Our target was a PPOX class F420-dependent oxidoreductase from Actinomycetes. Its binding site spread across several strands and the neighbouring loops and helices, mixing aromatic and aliphatic side chains with charged ones.

This was the target's sequence: MPTLTDHARSLFARPILGWVTVIRPDGSPHNSVVWLDVEGDTVLFNTAIGRAKERYLRENPSVSVSVLDPDHAFSWASVSGTATFTTDDGNEVIHRLAHKYTGADFRELAEDERRVTVRVTPEHLVEQSSH

And this was the starting design, a 68-residue minibinder: SIEEEAARGGITVEQLKELRAYGREAKVLMKKLLAFGDPDGDSEEQVALSERYGEVQQKLRALTMMAN

Predicted starting complex, target first:
Amino acid sequence: MPTLTDHARSLFARPILGWVTVIRPDGSPHNSVVWLDVEGDTVLFNTAIGRAKERYLRENPSVSVSVLDPDHAFSWASVSGTATFTTDDGNEVIHRLAHKYTGADFRELAEDERRVTVRVTPEHLVEQSSH
Amino acid sequence: SIEEEAARGGITVEQLKELRAYGREAKVLMKKLLAFGDPDGDSEEQVALSERYGEVQQKLRALTMMAN
């Protein structure tokens, strides 16, 4: 089972906007922007129940998450693997991510909004570091 | 020099200029996207910027994957 390198972990820990790719029912890719974090060797992001990426991941948990340092374009990491969901921490995690990326709490949730955390267990790591 | 940096990256000077331009655009997009305070907001403006951010990221990755 692959583990994250220090380089990849460092990139995923920073407040750099991530890029996630999931698989639609027709096999085509769906791409979206995410706020990211890392817990040990697990990369995570947060979304709401009903969003396209959440629905697609429920059908096919194959996922790729990427981050690139905009100040050092040769420094990037991409993790692919299997998504799992936790709902009991969804509100806590989105507030934590909001603090990481914006320095403030997340906005008020809509009445019917339910946050879910997606955790990616790495199966493949591709990366490049600056020379 | 730009020639030295391109050589270290294993790309042409023209590819490095392109990479720098996309890098600058990515930083501008990131600042704009973070200002929404919501990573999955659905306004037309935020959706368009998110899509452009993804396109820019794919361009950057393609250019860096051509290196070496």

Every structure and outcome here was predicted by computer, and none was tested in the laboratory.

At the start, the binder's second helix lay against target Ile16, Leu17, Pro70 and Tyr101, while its third ran from target Val33 towards Phe74 and Trp76. The loop between them faced target Trp35, Phe106 and several basic residues. Each step made one mutation in the current lead, the best design so far.

We began with N68M, at the binder's C-terminus, where asparagine only grazed target Gln128. With N68M, the modelled complex seemed just as tightly bound. Methionine made the same faint contact, so the starting design remained the current lead.

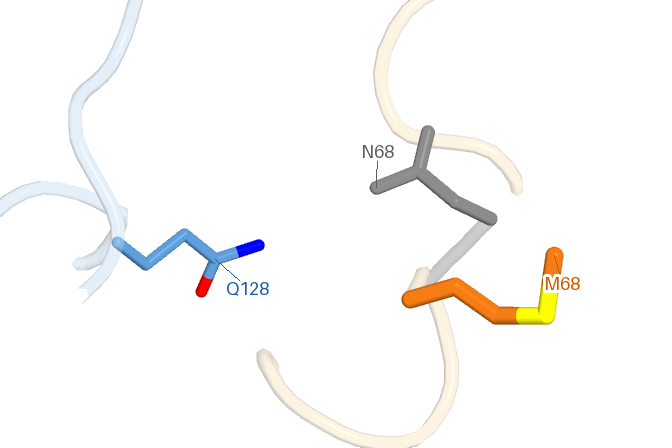
N68M beside target Gln128, with the old side chain in gray, the new one in orange and the target's residues in blue. Dashes in these pictures mark polar contacts in a single prediction; the description keeps to bonds found in a majority of the models.

Next came L60A, in the third helix, where leucine rested against target Leu68. When L60A went into the binder, predicted affinity for the target rose. Alanine scarcely reached Leu68, but binder Thr64 gained hydrogen bonding to target Gln128, and binder Asp40 gained a salt bridge to target Lys53. Some packing on target Leu17, Val33 and Ala73 was lost. Perhaps the smaller side chain let the binder settle differently, trading that packing for polar contacts. L60A was carried forward.

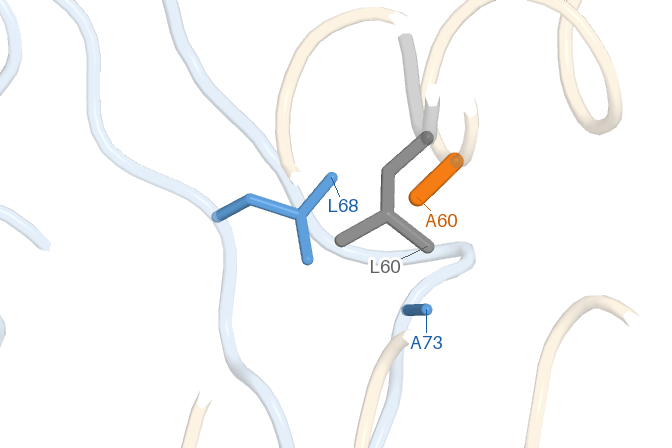
L60A with target Leu68 and Ala73.

Further along that helix, M65K replaced a methionine that lay against target Trp76. The variant's predicted affinity, compared with that of the current lead, was about the same. Lysine found no lasting partner on the target, suggesting that the methionine's contact had contributed little. The mutation was not kept.

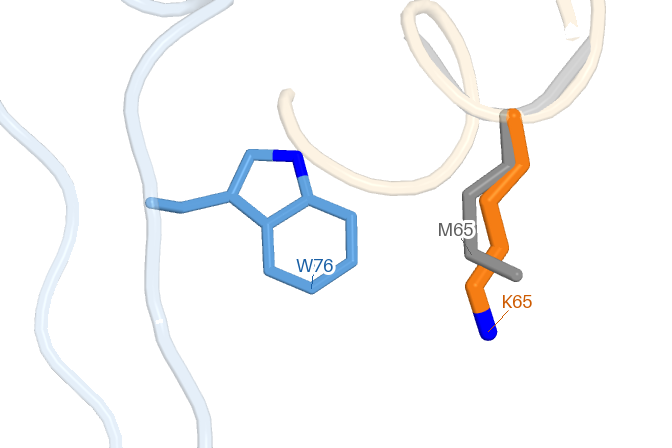
M65K with target Trp76.

Q57F, also in the third helix, changed a glutamine that leaned on target Leu68. Carrying Q57F, the modelled complex appeared as stable as the current lead. The ring spread over target Ser66, Val67 and Leu68, and binder Arg61 gained a hydrogen bond to target Ser78. Those contacts did not explain the lack of improvement, and glutamine stayed.

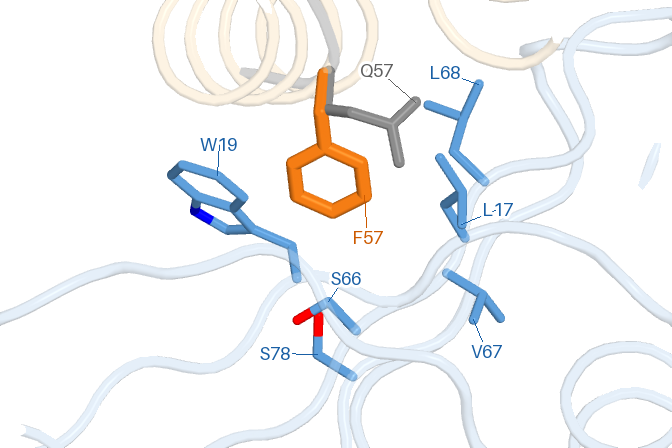
Q57F among target Leu17, Trp19, Ser66, Val67, Leu68 and Ser78.

In the second helix, L16W enlarged a leucine that just brushed target Phe74. Under L16W, the computed affinity hardly moved. Tryptophan packed against Phe74, and binder Ala67 did too. Other binder residues had met that ring from the start, so further cover may have had little to offer. Leucine was retained.

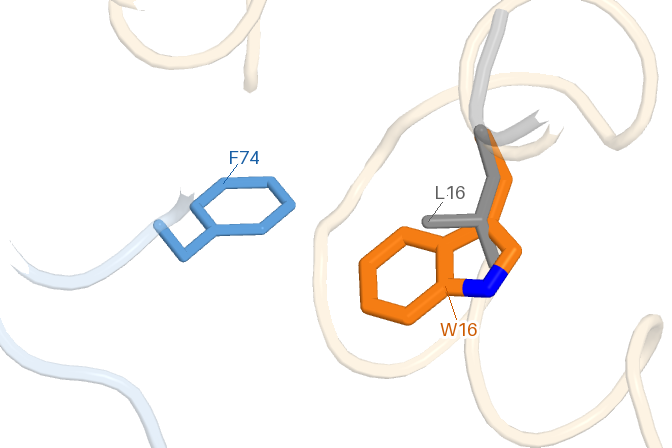
L16W with target Phe74.

Q57E returned to the glutamine beside target Leu68. When Q57E was introduced, the complex was predicted to be about as tight as before. Glutamate kept that packing and hydrogen-bonded to target Ser66, while binder Asp40 added a backbone hydrogen bond with target Arg51. The cost of partly burying a charge may have offset these gains. The current lead stood.

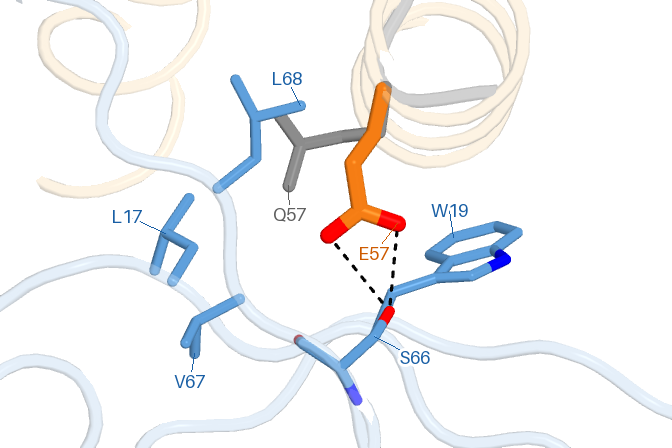
Q57E among target Leu17, Trp19, Ser66, Val67 and Leu68.

D40E took us into the connecting loop, where aspartate lay against target Arg51 and formed salt bridges with it, Lys53 and Arg115. With D40E, the modelled complex seemed more tightly bound. Glutamate kept the bridges to Lys53 and Arg115, met Arg51 through packing and a backbone hydrogen bond, and both touched and hydrogen-bonded to target Thr47. Binder Pro39 left target Phe106 and picked up target Val33, which binder Ser50 released. The extra methylene probably let the same negative charge fit this basic patch better. D40E joined L60A in the current lead.

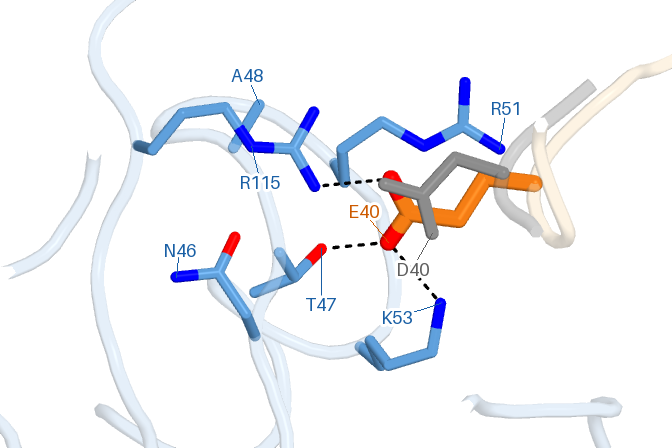
D40E among target Asn46, Thr47, Ala48, Arg51, Lys53 and Arg115.

L34V shortened a second-helix leucine that sat against target Trp35 and Tyr101. When L34V went into the binder, predicted affinity held. Valine kept Tyr101 and exchanged Trp35 for target Leu17 and Thr102, while binder Pro39 lost target Val33. It looked like an even trade of packing, and it was not adopted.

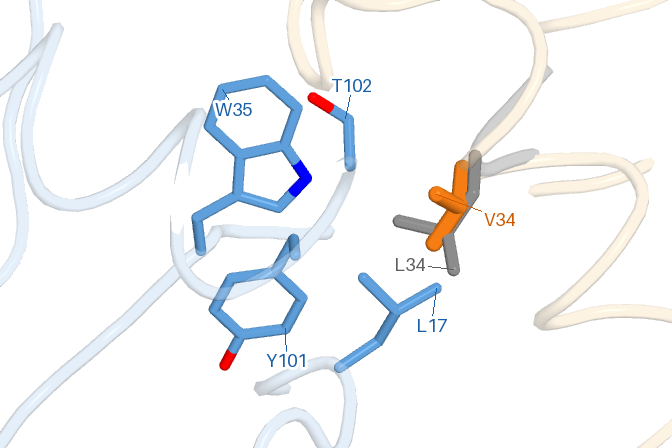
L34V with target Leu17, Trp35, Tyr101 and Thr102.

Over in the first helix, R8A removed an arginine that skimmed target His131. The variant's computed affinity seemed to match that of the current lead. Alanine's contact was equally marginal, so this position probably lay too far out to matter. Arginine stayed.

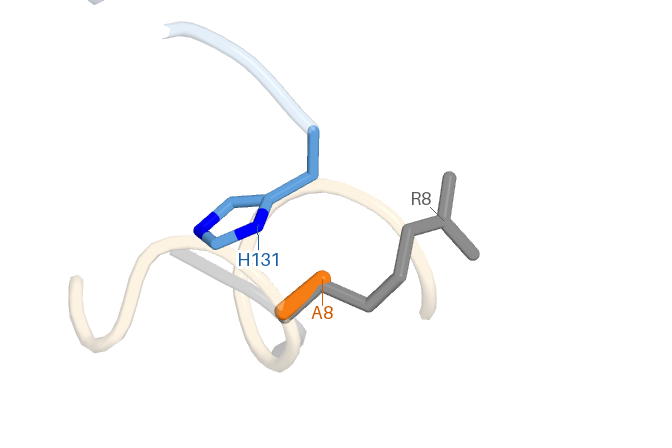
R8A with target His131.

G37K added a side chain to a loop glycine that lightly touched target Trp35 and Phe106. Carrying G37K, the predicted complex appeared as stable as the current lead. Binder Pro39 gained contact with target Val34, but the lysine itself only grazed the same aromatic rings, apparently finding nothing to grip. It was set aside.

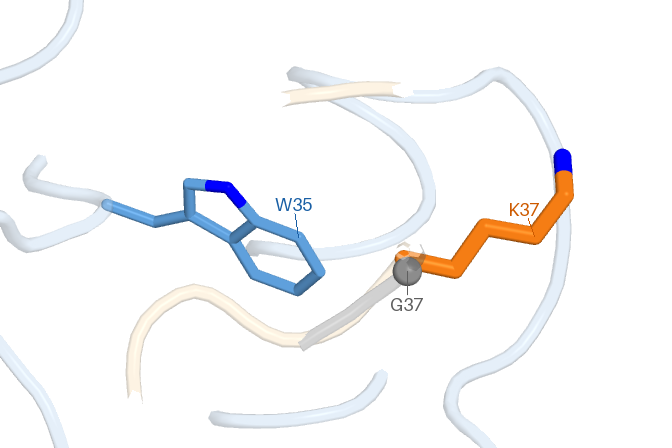
G37K with target Trp35.

K27Y changed a second-helix lysine that rested on target Pro70 and Asp71 and formed a salt bridge with the latter. Under K27Y, the expected affinity stayed about level. Tyrosine kept Pro70 and lost Asp71, while binder Pro39 again reached target Val34. Salt bridges must compete with water, which may explain why this one seemed dispensable. The current lead kept its lysine.

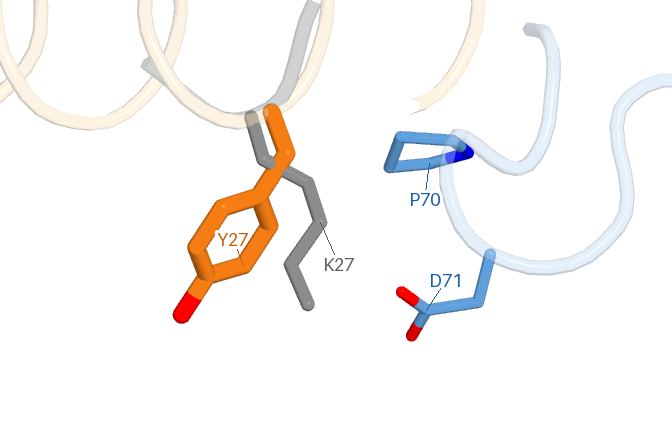
K27Y with target Pro70 and Asp71.

D42E lengthened a loop aspartate that had no consistent contact with the target. When D42E was introduced, predicted binding was essentially no different. Glutamate found no stable partner either, so the extra reach apparently went unused, and aspartate remained.

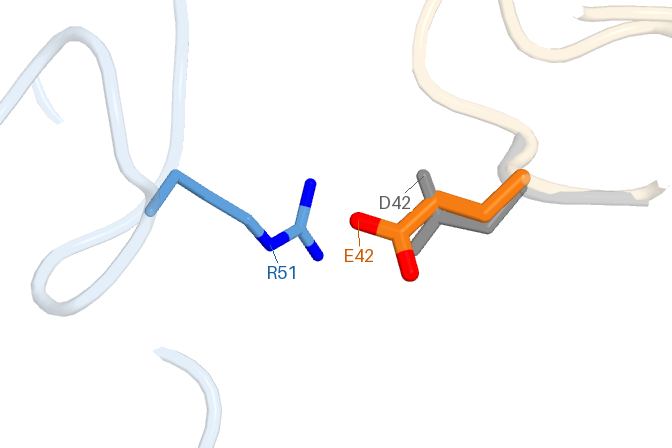
D42E with target Arg51.

L34I revisited the leucine against target Trp35 and Tyr101. With L34I, the modelled complex seemed just as tightly bound. Like valine, isoleucine met target Leu17, Tyr101 and Thr102. Binder Met30 also picked up target Pro70, and binder Pro39 target Val34. The position seemed to accept these aliphatic shapes about equally, and leucine stayed.

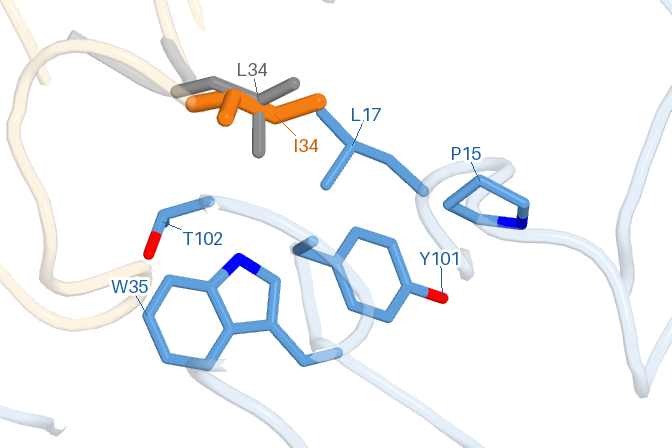
L34I among target Pro15, Leu17, Trp35, Tyr101 and Thr102.

G37Q went back to the loop glycine on the fringe of target Trp35 and Phe106. With glutamine put into the binder, computed affinity held steady. The side chain brushed those rings and target Thr102, but as with lysine, the contacts were probably too light to count. Glycine was retained.

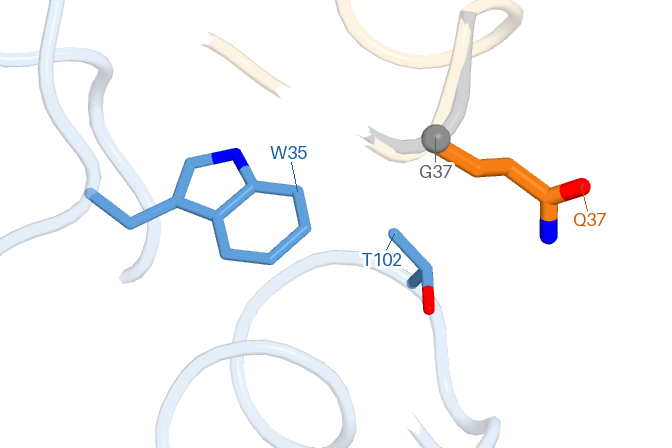
G37Q with target Trp35 and Thr102.

Next door, D38Q neutralised an aspartate that lay on target Phe106 and formed a salt bridge with target Arg107. The variant's predicted affinity was much the same as the current lead's. Glutamine kept Phe106 and hydrogen-bonded to Arg107, while binder Pro39 moved from target Val33 to Val34. The hydrogen bond may have stood in for the charge pair. The mutation was not carried on.

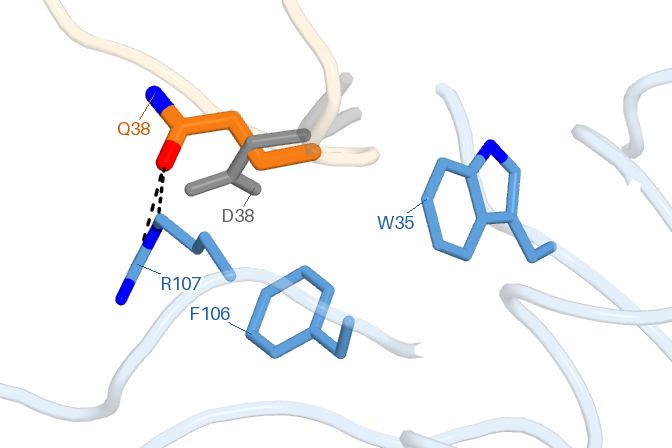
D38Q with target Trp35, Phe106 and Arg107.

M65I put a branched side chain in place of the third-helix methionine on target Trp76. Carrying M65I, the modelled complex appeared as stable as the current lead. Isoleucine only skimmed Trp76 and target Gln128. Together with the lysine variant, this suggested that packing here mattered little, and methionine stayed.

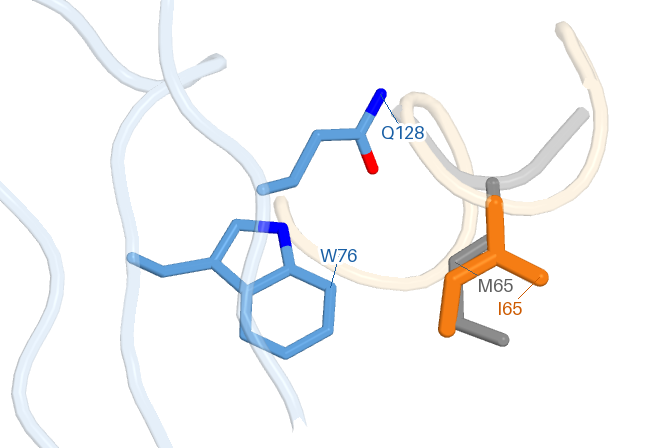
M65I with target Trp76 and Gln128.

G54I replaced a third-helix glycine that was scarcely in touch with target Trp19. Under G54I, the predicted affinity moved upward. Isoleucine nestled against target Trp19, Asn31, Ser32 and Val33. Binder Gln57 and Gln58 also closed onto Trp19, and binder Ser50 regained Val33, although binder Pro39 lost it and binder Thr64 lost its backbone hydrogen bond with target Gln128. The hydrophobic side chain probably filled a gap over the target's strands, and replacing glycine may also have steadied the helix. G54I was kept.

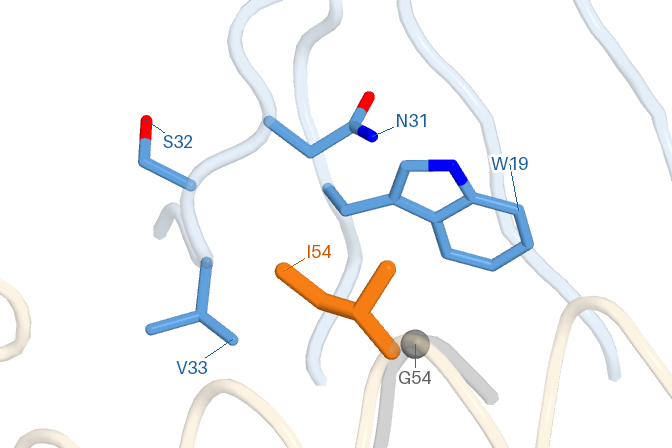
G54I among target Trp19, Asn31, Ser32 and Val33.

The best design of the series therefore carried L60A, D40E and G54I. It was predicted to bind far better than the start, and its interface was modelled with confidence.

This was its sequence: SIEEEAARGGITVEQLKELRAYGREAKVLMKKLLAFGDPEGDSEEQVALSERYIEVQQKARALTMMAN

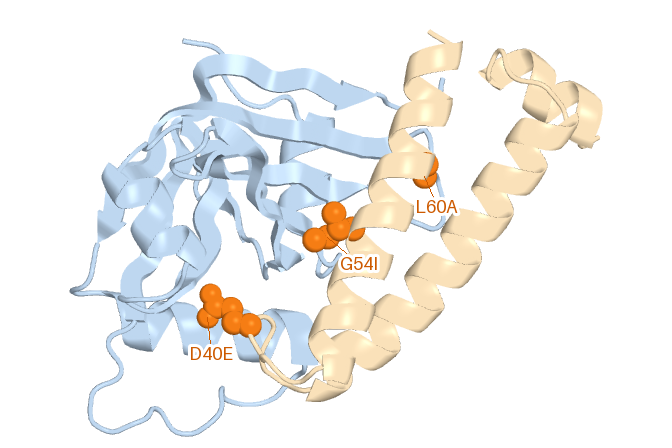
The whole final complex, with the target in pale blue, the binder in pale orange and the side chains that differ from the start as orange spheres.

So what did this target want from a binder? In the third helix, the predictions favored hydrophobic bulk at position 54, against target Trp19 and Val33, and a small side chain at 60, opposite target Leu68. In the loop, they favored the longer acid at 40, among target Thr47, Arg51, Lys53 and Arg115. Each preference rested on a single comparison.

Other contacts supported the modelled interface without being tested by mutation. Binder Met30, Leu33 and Tyr53 gave target Leu17 a hydrophobic cover, binder Ile11 and Leu19 met target Phe74, and binder Pro39 sat on target Trp35. Binder Arg61 hydrogen-bonded to target Ser66 and Ser78, and binder Thr64 to target Trp76 and Gln128.

Binder positions 16, 27, 34, 38, 57 and 65 tolerated the substitutions tried without a predicted gain, as did the marginal positions 8, 37, 42 and 68. What the predictions argued against was a mismatch in size at the sensitive spots: a bare glycine at 54, a bulky leucine at 60, or the shorter aspartate at 40.